The target is a FlgN family protein from Desulfonatronospira: MKDGPACLDIALELGREELTHLQEANLDEAERLSLKRKDVMDRAFAAPPVQEKDEFLEKLDRLQNLQNRITASARELHATLSQELKKIRTENKRFTGYRKASTVTPMFNAKLHKKG

The starting binder is a 126-residue nanobody: EVQLVESGGGLVQAGDSLRLSCTASGRILIAGDIAWFRQAPGKEREFVSVIKLLEDSTDYADSVRGRFSISADSAKNTVYLQMNSLKPEDTAVYYCAVEALRSDAGPYDPDAYDHWGQGTQVTVSS

The site is mostly helical and rich in charged side chains, and includes the target's N-terminus. Numbering runs sequentially along each chain, without an antibody scheme. All structures and outcomes here are computed predictions about the interface, not measurements.

## Design 1: R102P

The starting binder has no reliable pose, so the contacts of R102, in its CDR3, are unknown. Is the R102P variant predicted to be a stronger binder? No, weaker. It has no reliable pose either, so contacts cannot explain why.

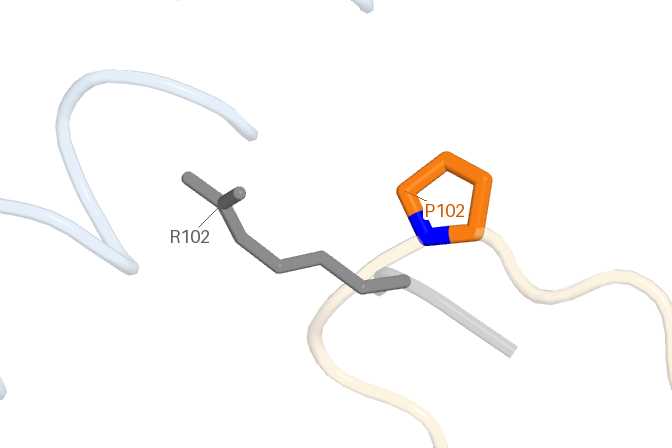
R102P, with the old binder laid onto the new pose, shows the old side chain in gray and the new in orange, with no target residue (blue in other close-ups) near enough to draw. These views use one predicted model apiece and draw its polar contacts as dashes; the text goes by what most predictions agree on, which may be fewer bonds.

## Design 2: R27N

The contacts of R27, in CDR1, are likewise unknown. Would R27N make the binder better? Probably not; it looks about unchanged. Its placement remains uncertain, and we keep the starting sequence.

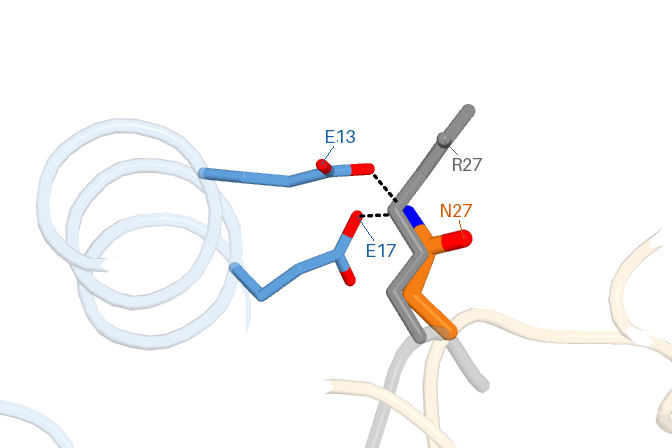
R27N is shown with target E13 and E17.

## Design 3: G32Y

G32, also in CDR1, has no side chain and no known partners. Would ordering G32Y give you a better binder? Yes, a better one is predicted, and the mutation is carried forward. A credible pose emerges, with the tyrosine against target K36. Its ring probably gives the lysine's long carbon chain a surface to rest on.

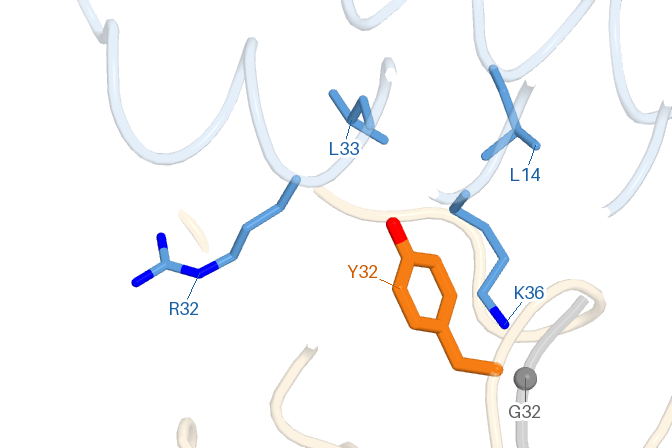
G32Y is shown with target L14, R32, L33 and K36.

## Design 4: I28P

I28, in CDR1, rests against target E13, L14 and E17. How does I28P compare in predicted affinity with the best design so far? It outperforms it by a wide margin and is kept alongside G32Y. Proline touches the same residues, and the backbone of binder L53 gains a hydrogen bond to target K2. Since proline restricts its own backbone, it may hold CDR1 in a shape that fits the helix.

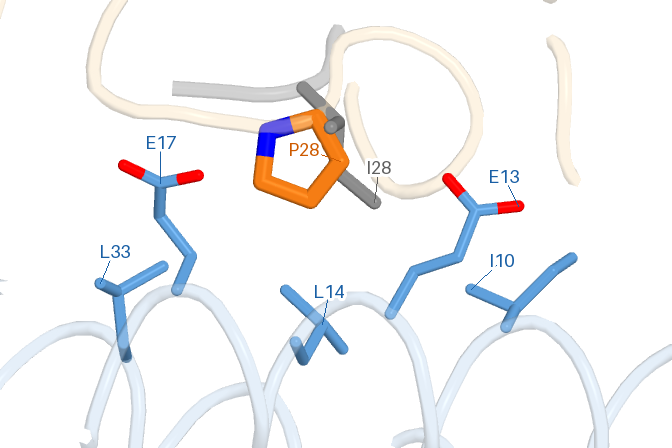
I28P is shown with target I10, E13, L14, E17 and L33.

## Design 5: A31G

A31, in CDR1, touches target L14 and K36, and its backbone hydrogen-bonds to that lysine. Does A31G render the binder less effective? Yes, in the prediction it does. The backbone bond survives, but the packing goes. Binder Y32 also loses target L14, and binder D56 its bond to target M1, though binder L54 gains target V40. The alanine's methyl group probably helps seat the loop.

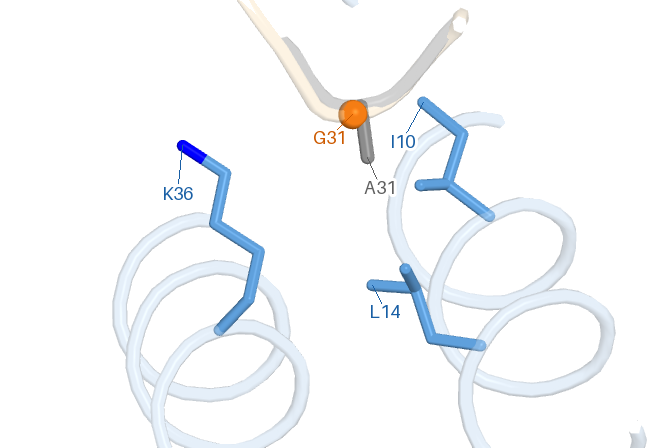
A31G is shown with target I10, L14 and K36.

## Design 6: P28D, Y32I and D114P

In CDR1, P28 contacts target E13, L14 and E17, and Y32 contacts target L14 and K36. In CDR3, D114 grazes target R32. Do P28D, Y32I and D114P together give a stronger predicted binder? No, a far weaker one, with no dependable pose. Aspartate beside two glutamates may be repelled, but the blame cannot be assigned to any one mutation.

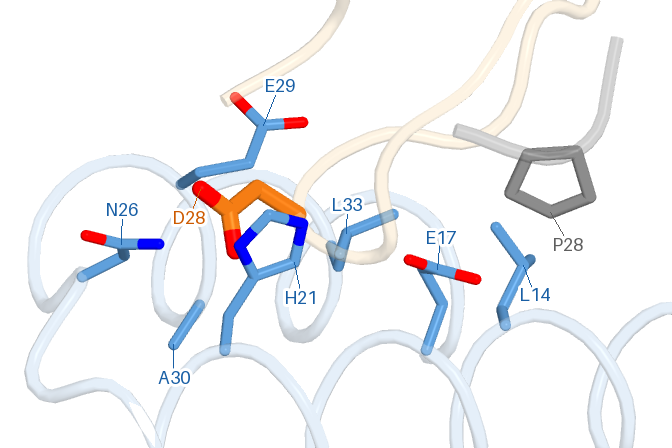
P28D, laid onto the earlier pose, is shown with target residues including L14, E17, H21 and E29.

## Design 7: G26S

The backbone of G26, in CDR1, hydrogen-bonds to target H21. Would G26S improve the binder? Probably not; it looks worse. Serine only brushes target E17, H21 and E29, and the bond disappears. Binder V2 also loses target E29, and binder P28 loses target E17. Glycine may permit a close approach that a side chain hinders.

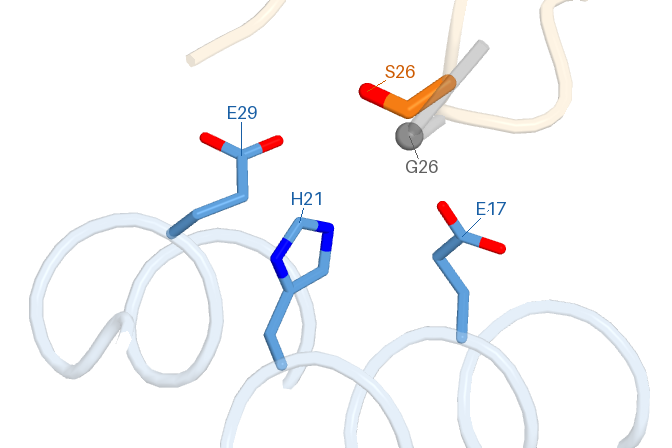
G26S is shown with target E17, H21 and E29.

## Design 8: G26H, L54D and L101W

Binder G26 bonds to target H21. L54, in CDR2, pairs backbones with target K2 and leans on target R43, while L101, in CDR3, lies against target R32, L35 and K36. Would ordering G26H, L54D and L101W together get you a better binder? No, a much worse one is expected. It cannot be placed reliably, and the mutations' effects cannot be separated.

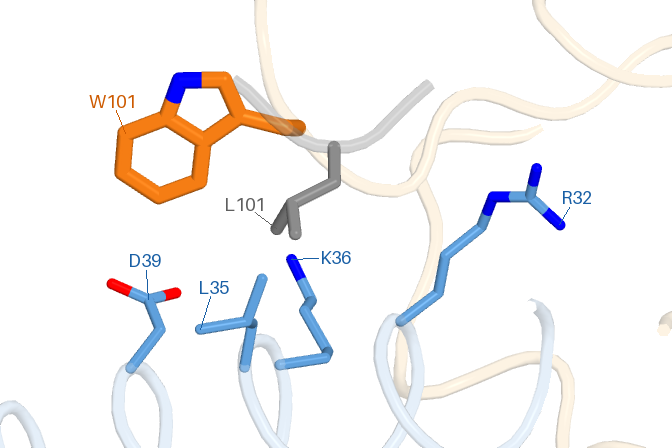
L101W, laid onto the earlier pose, is shown with target R32, L35, K36 and D39.

## Design 9: P28A

Binder P28 sits against target E13, L14 and E17. How does P28A compare in modelled affinity with the best design so far? It falls far short, and no trustworthy pose remains. Alanine is also small and nonpolar, which suggests that the proline ring itself matters.

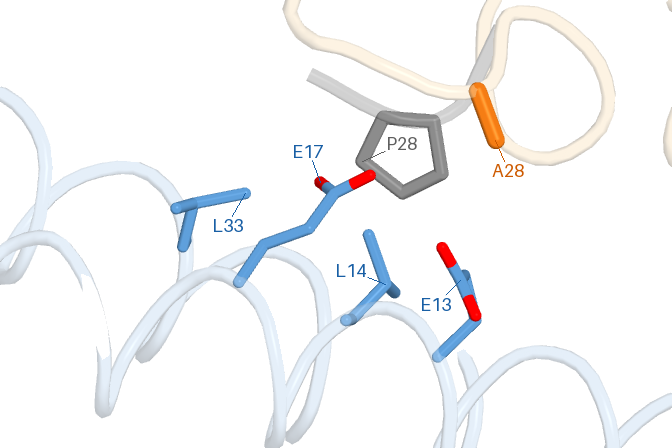
P28A is shown with target E13, L14, E17 and L33.

## Design 10: Y32L

Binder Y32 lies across target L14 and K36. Does Y32L make binding less effective? Yes, predicted binding is much poorer, and the pose becomes uncertain. Hydrophobicity alone seems insufficient, perhaps because leucine lacks tyrosine's reach and flat face.

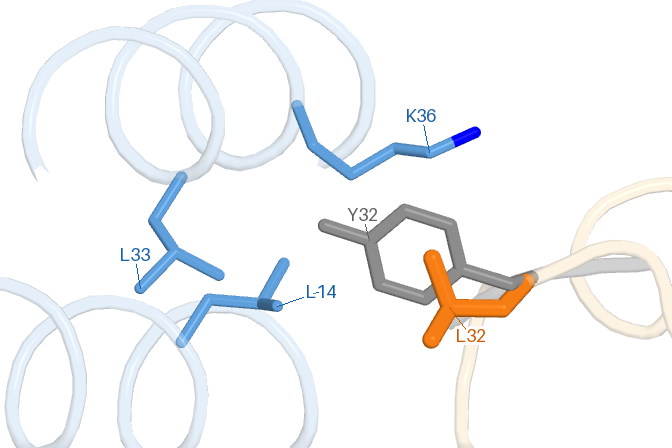
Y32L is shown with target L14, L33 and K36.

## Design 11: L101N

Binder L101 touches target R32, L35 and K36. Is L101N expected to bind more strongly than the best design so far? No, about equally, so it is not kept. Asparagine touches target R32 and hydrogen-bonds to its backbone, and binder D114 gains a salt bridge to that arginine. Losses may offset this: binder I30 and L53 give up their packing and hydrogen bond, respectively, with target K2, and binder A31 its bond to target K36.

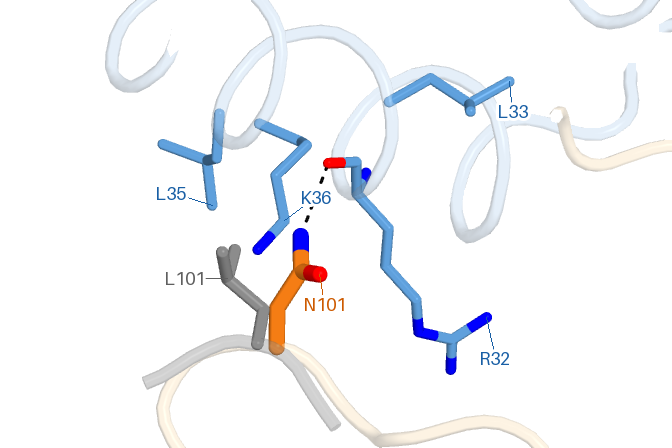
L101N is shown with target R32, L33, L35 and K36.

## Design 12: Y32G

Y32G removes the binder's ring from target L14 and K36, restoring the original glycine. Would it make the binder better? Probably not; it looks far worse. No convincing pose is found, so the binder's P28 apparently cannot anchor CDR1 without the tyrosine.

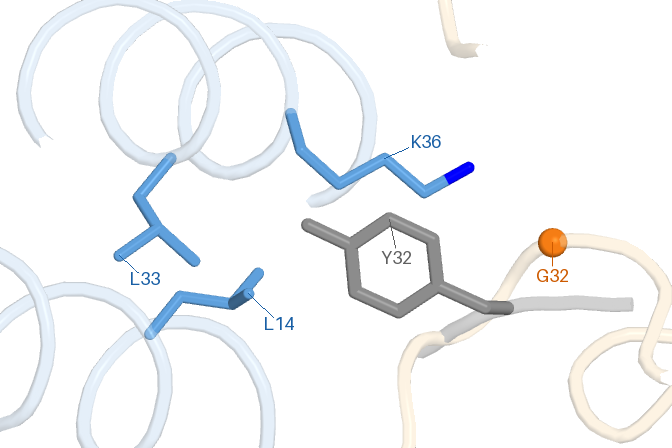
Y32G, laid onto the earlier pose, is shown with target L14, L33 and K36.

## Design 13: E55D

E55, in CDR2, pairs backbones with target M1 and forms a salt bridge with target R43. Would ordering E55D give you a better binder? No, a roughly equivalent one is predicted, so glutamate stays. Both interactions persist, and binder L54 gains contact with target I10. The shorter acid seems to reach the arginine well enough.

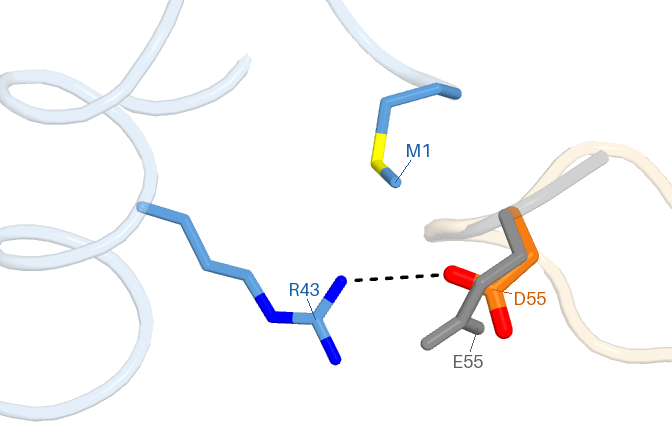
E55D is shown with target M1 and R43.

## Design 14: P28K

Binder P28 touches target L14 and the acidic E13 and E17. How does the predicted affinity of P28K compare with that of the best design so far? It falls far below it. Lysine forms a salt bridge with target E13 but leaves target L14. Binder V2, G26 and I30 lose their interactions with target E29, H21 and K2, respectively. The charge pair probably cannot make up for a less well-shaped loop.

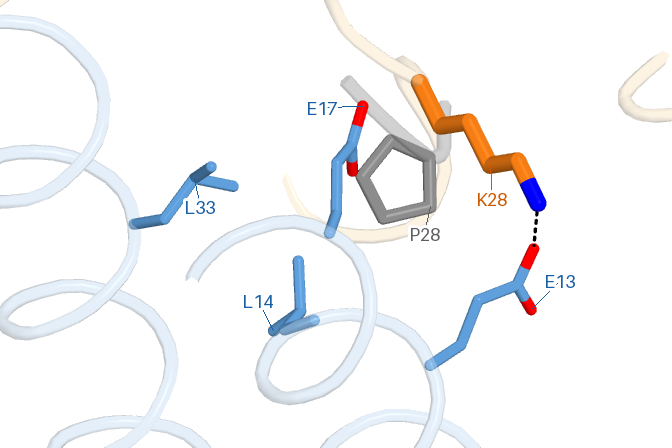
P28K is shown with target E13, L14, E17 and L33.

## Design 15: E55Q

Binder E55 holds target M1 through its backbone and target R43 through its charge. Does E55Q render the binder less effective? Yes, far less, as modelled. The binder adopts a different pose, in which glutamine merely skims target D39. Since aspartate is tolerated, the negative charge is probably what counts.

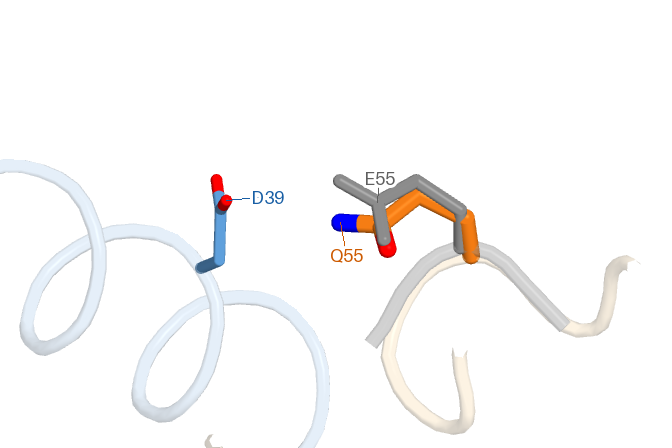
E55Q is shown with target D39, the old binder laid onto the new pose.

## Design 16: L53G, D104G and H115R

The backbone of L53, in CDR2, bonds to target K2. In CDR3, D104 has no lasting target contact, and H115 grazes target E29 and R32. Do L53G, D104G and H115R together give a stronger predicted binder? Yes, stronger, and all three are carried forward.

Binder R115 forms a salt bridge with target E29, despite the like charge of target R32 nearby. Binder G53 only brushes target K2, and binder G104 still has no steady partner. Elsewhere, binder L54 gains target I10 and V40, and binder R102 pairs with target D39. Binder A31 loses its packing on target K36, and binder D56 its bond to target M1. Better charge pairing may contribute, but no mutation can be credited alone.

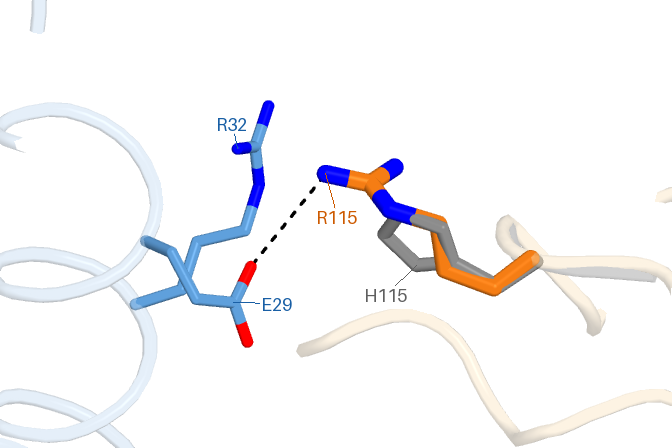
H115R is shown with target E29 and R32.

## Design 17: P28V

Binder P28 still meets target E13, L14 and E17. Would P28V make the binder better? Probably not; it looks much worse. Valine keeps target E13 and L14 but misses E17. Binder G26, I30 and Y32 lose their interactions with target H21, K2 and L14, respectively, although binder E99 and R115 gain contacts with target R32. Similar bulk apparently cannot replace proline's rigidity.

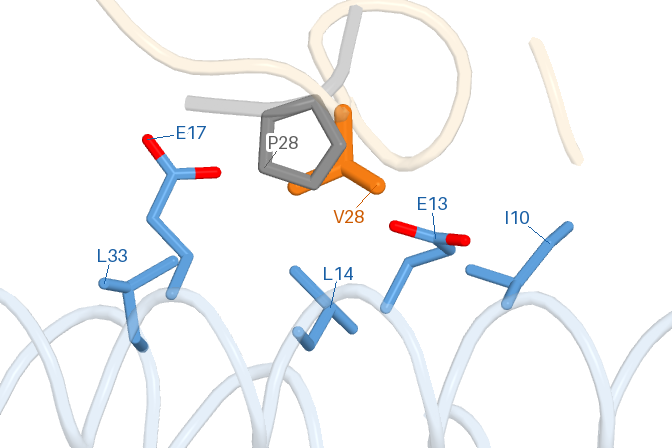
P28V is shown with target I10, E13, L14, E17 and L33.

## Design 18: L54Y, R102Y and D114A

Binder L54 pairs backbones with target K2 and touches target I10, V40 and R43. Binder R102 and D114 form salt bridges with target D39 and R32, respectively. Would ordering L54Y, R102Y and D114A together give you a better binder? No, a worse one is predicted.

The pose shifts: binder Y54 meets target K36 and V40, binder Y102 meets target E29, and binder A114 has no steady partner. Binder R27 trades its bridge to target E29 for interactions with target E17, H21 and E24, while binder V2 and G26 lose their holds on target E29 and H21. Removing charge pairs may hurt, though the individual effects are unresolved.

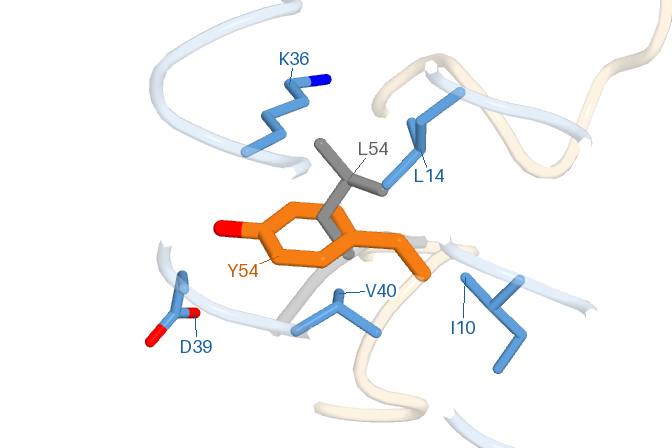
L54Y is shown with target I10, L14, K36, D39 and V40, the old binder laid onto the new pose.

## What the predictions favor

Design 16 is the best overall, carrying I28P, G32Y, L53G, D104G and H115R: EVQLVESGGGLVQAGDSLRLSCTASGRPLIAYDIAWFRQAPGKEREFVSVIKGLEDSTDYADSVRGRFSISADSAKNTVYLQMNSLKPEDTAVYYCAVEALRSGAGPYDPDAYDRWGQGTQVTVSS

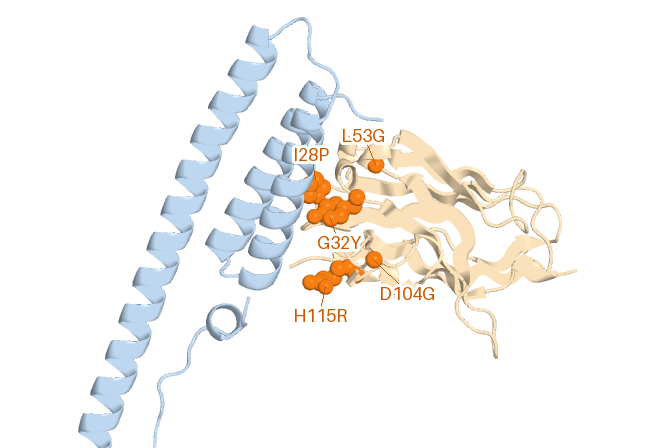
The whole complex shows the target in pale blue and the binder in pale orange, with side chains changed from the start as orange spheres.

This design is predicted to bind far better than the starting one, with moderate confidence in its interface.

The predictions favor a snug CDR1: proline at 28 against target E13, L14 and E17, tyrosine at 32 across target L14 and K36, alanine at 31 beside it, and glycine at 26 bonding to target H21. They also favor an acid at binder position 55, facing target R43. Leucine at 54 covers target I10 and V40, and binder D56, E99, R102, D114 and R115 pair with target K2, K36, D39, R32 and E29, respectively, though their separate contributions to this interface are untested. Binder position 101 accepts leucine or asparagine.

The predictions argue against replacing the binder's P28, even to gain a salt bridge, and against removing the ring at 32, trimming 31, adding a side chain at 26 or neutralizing 55.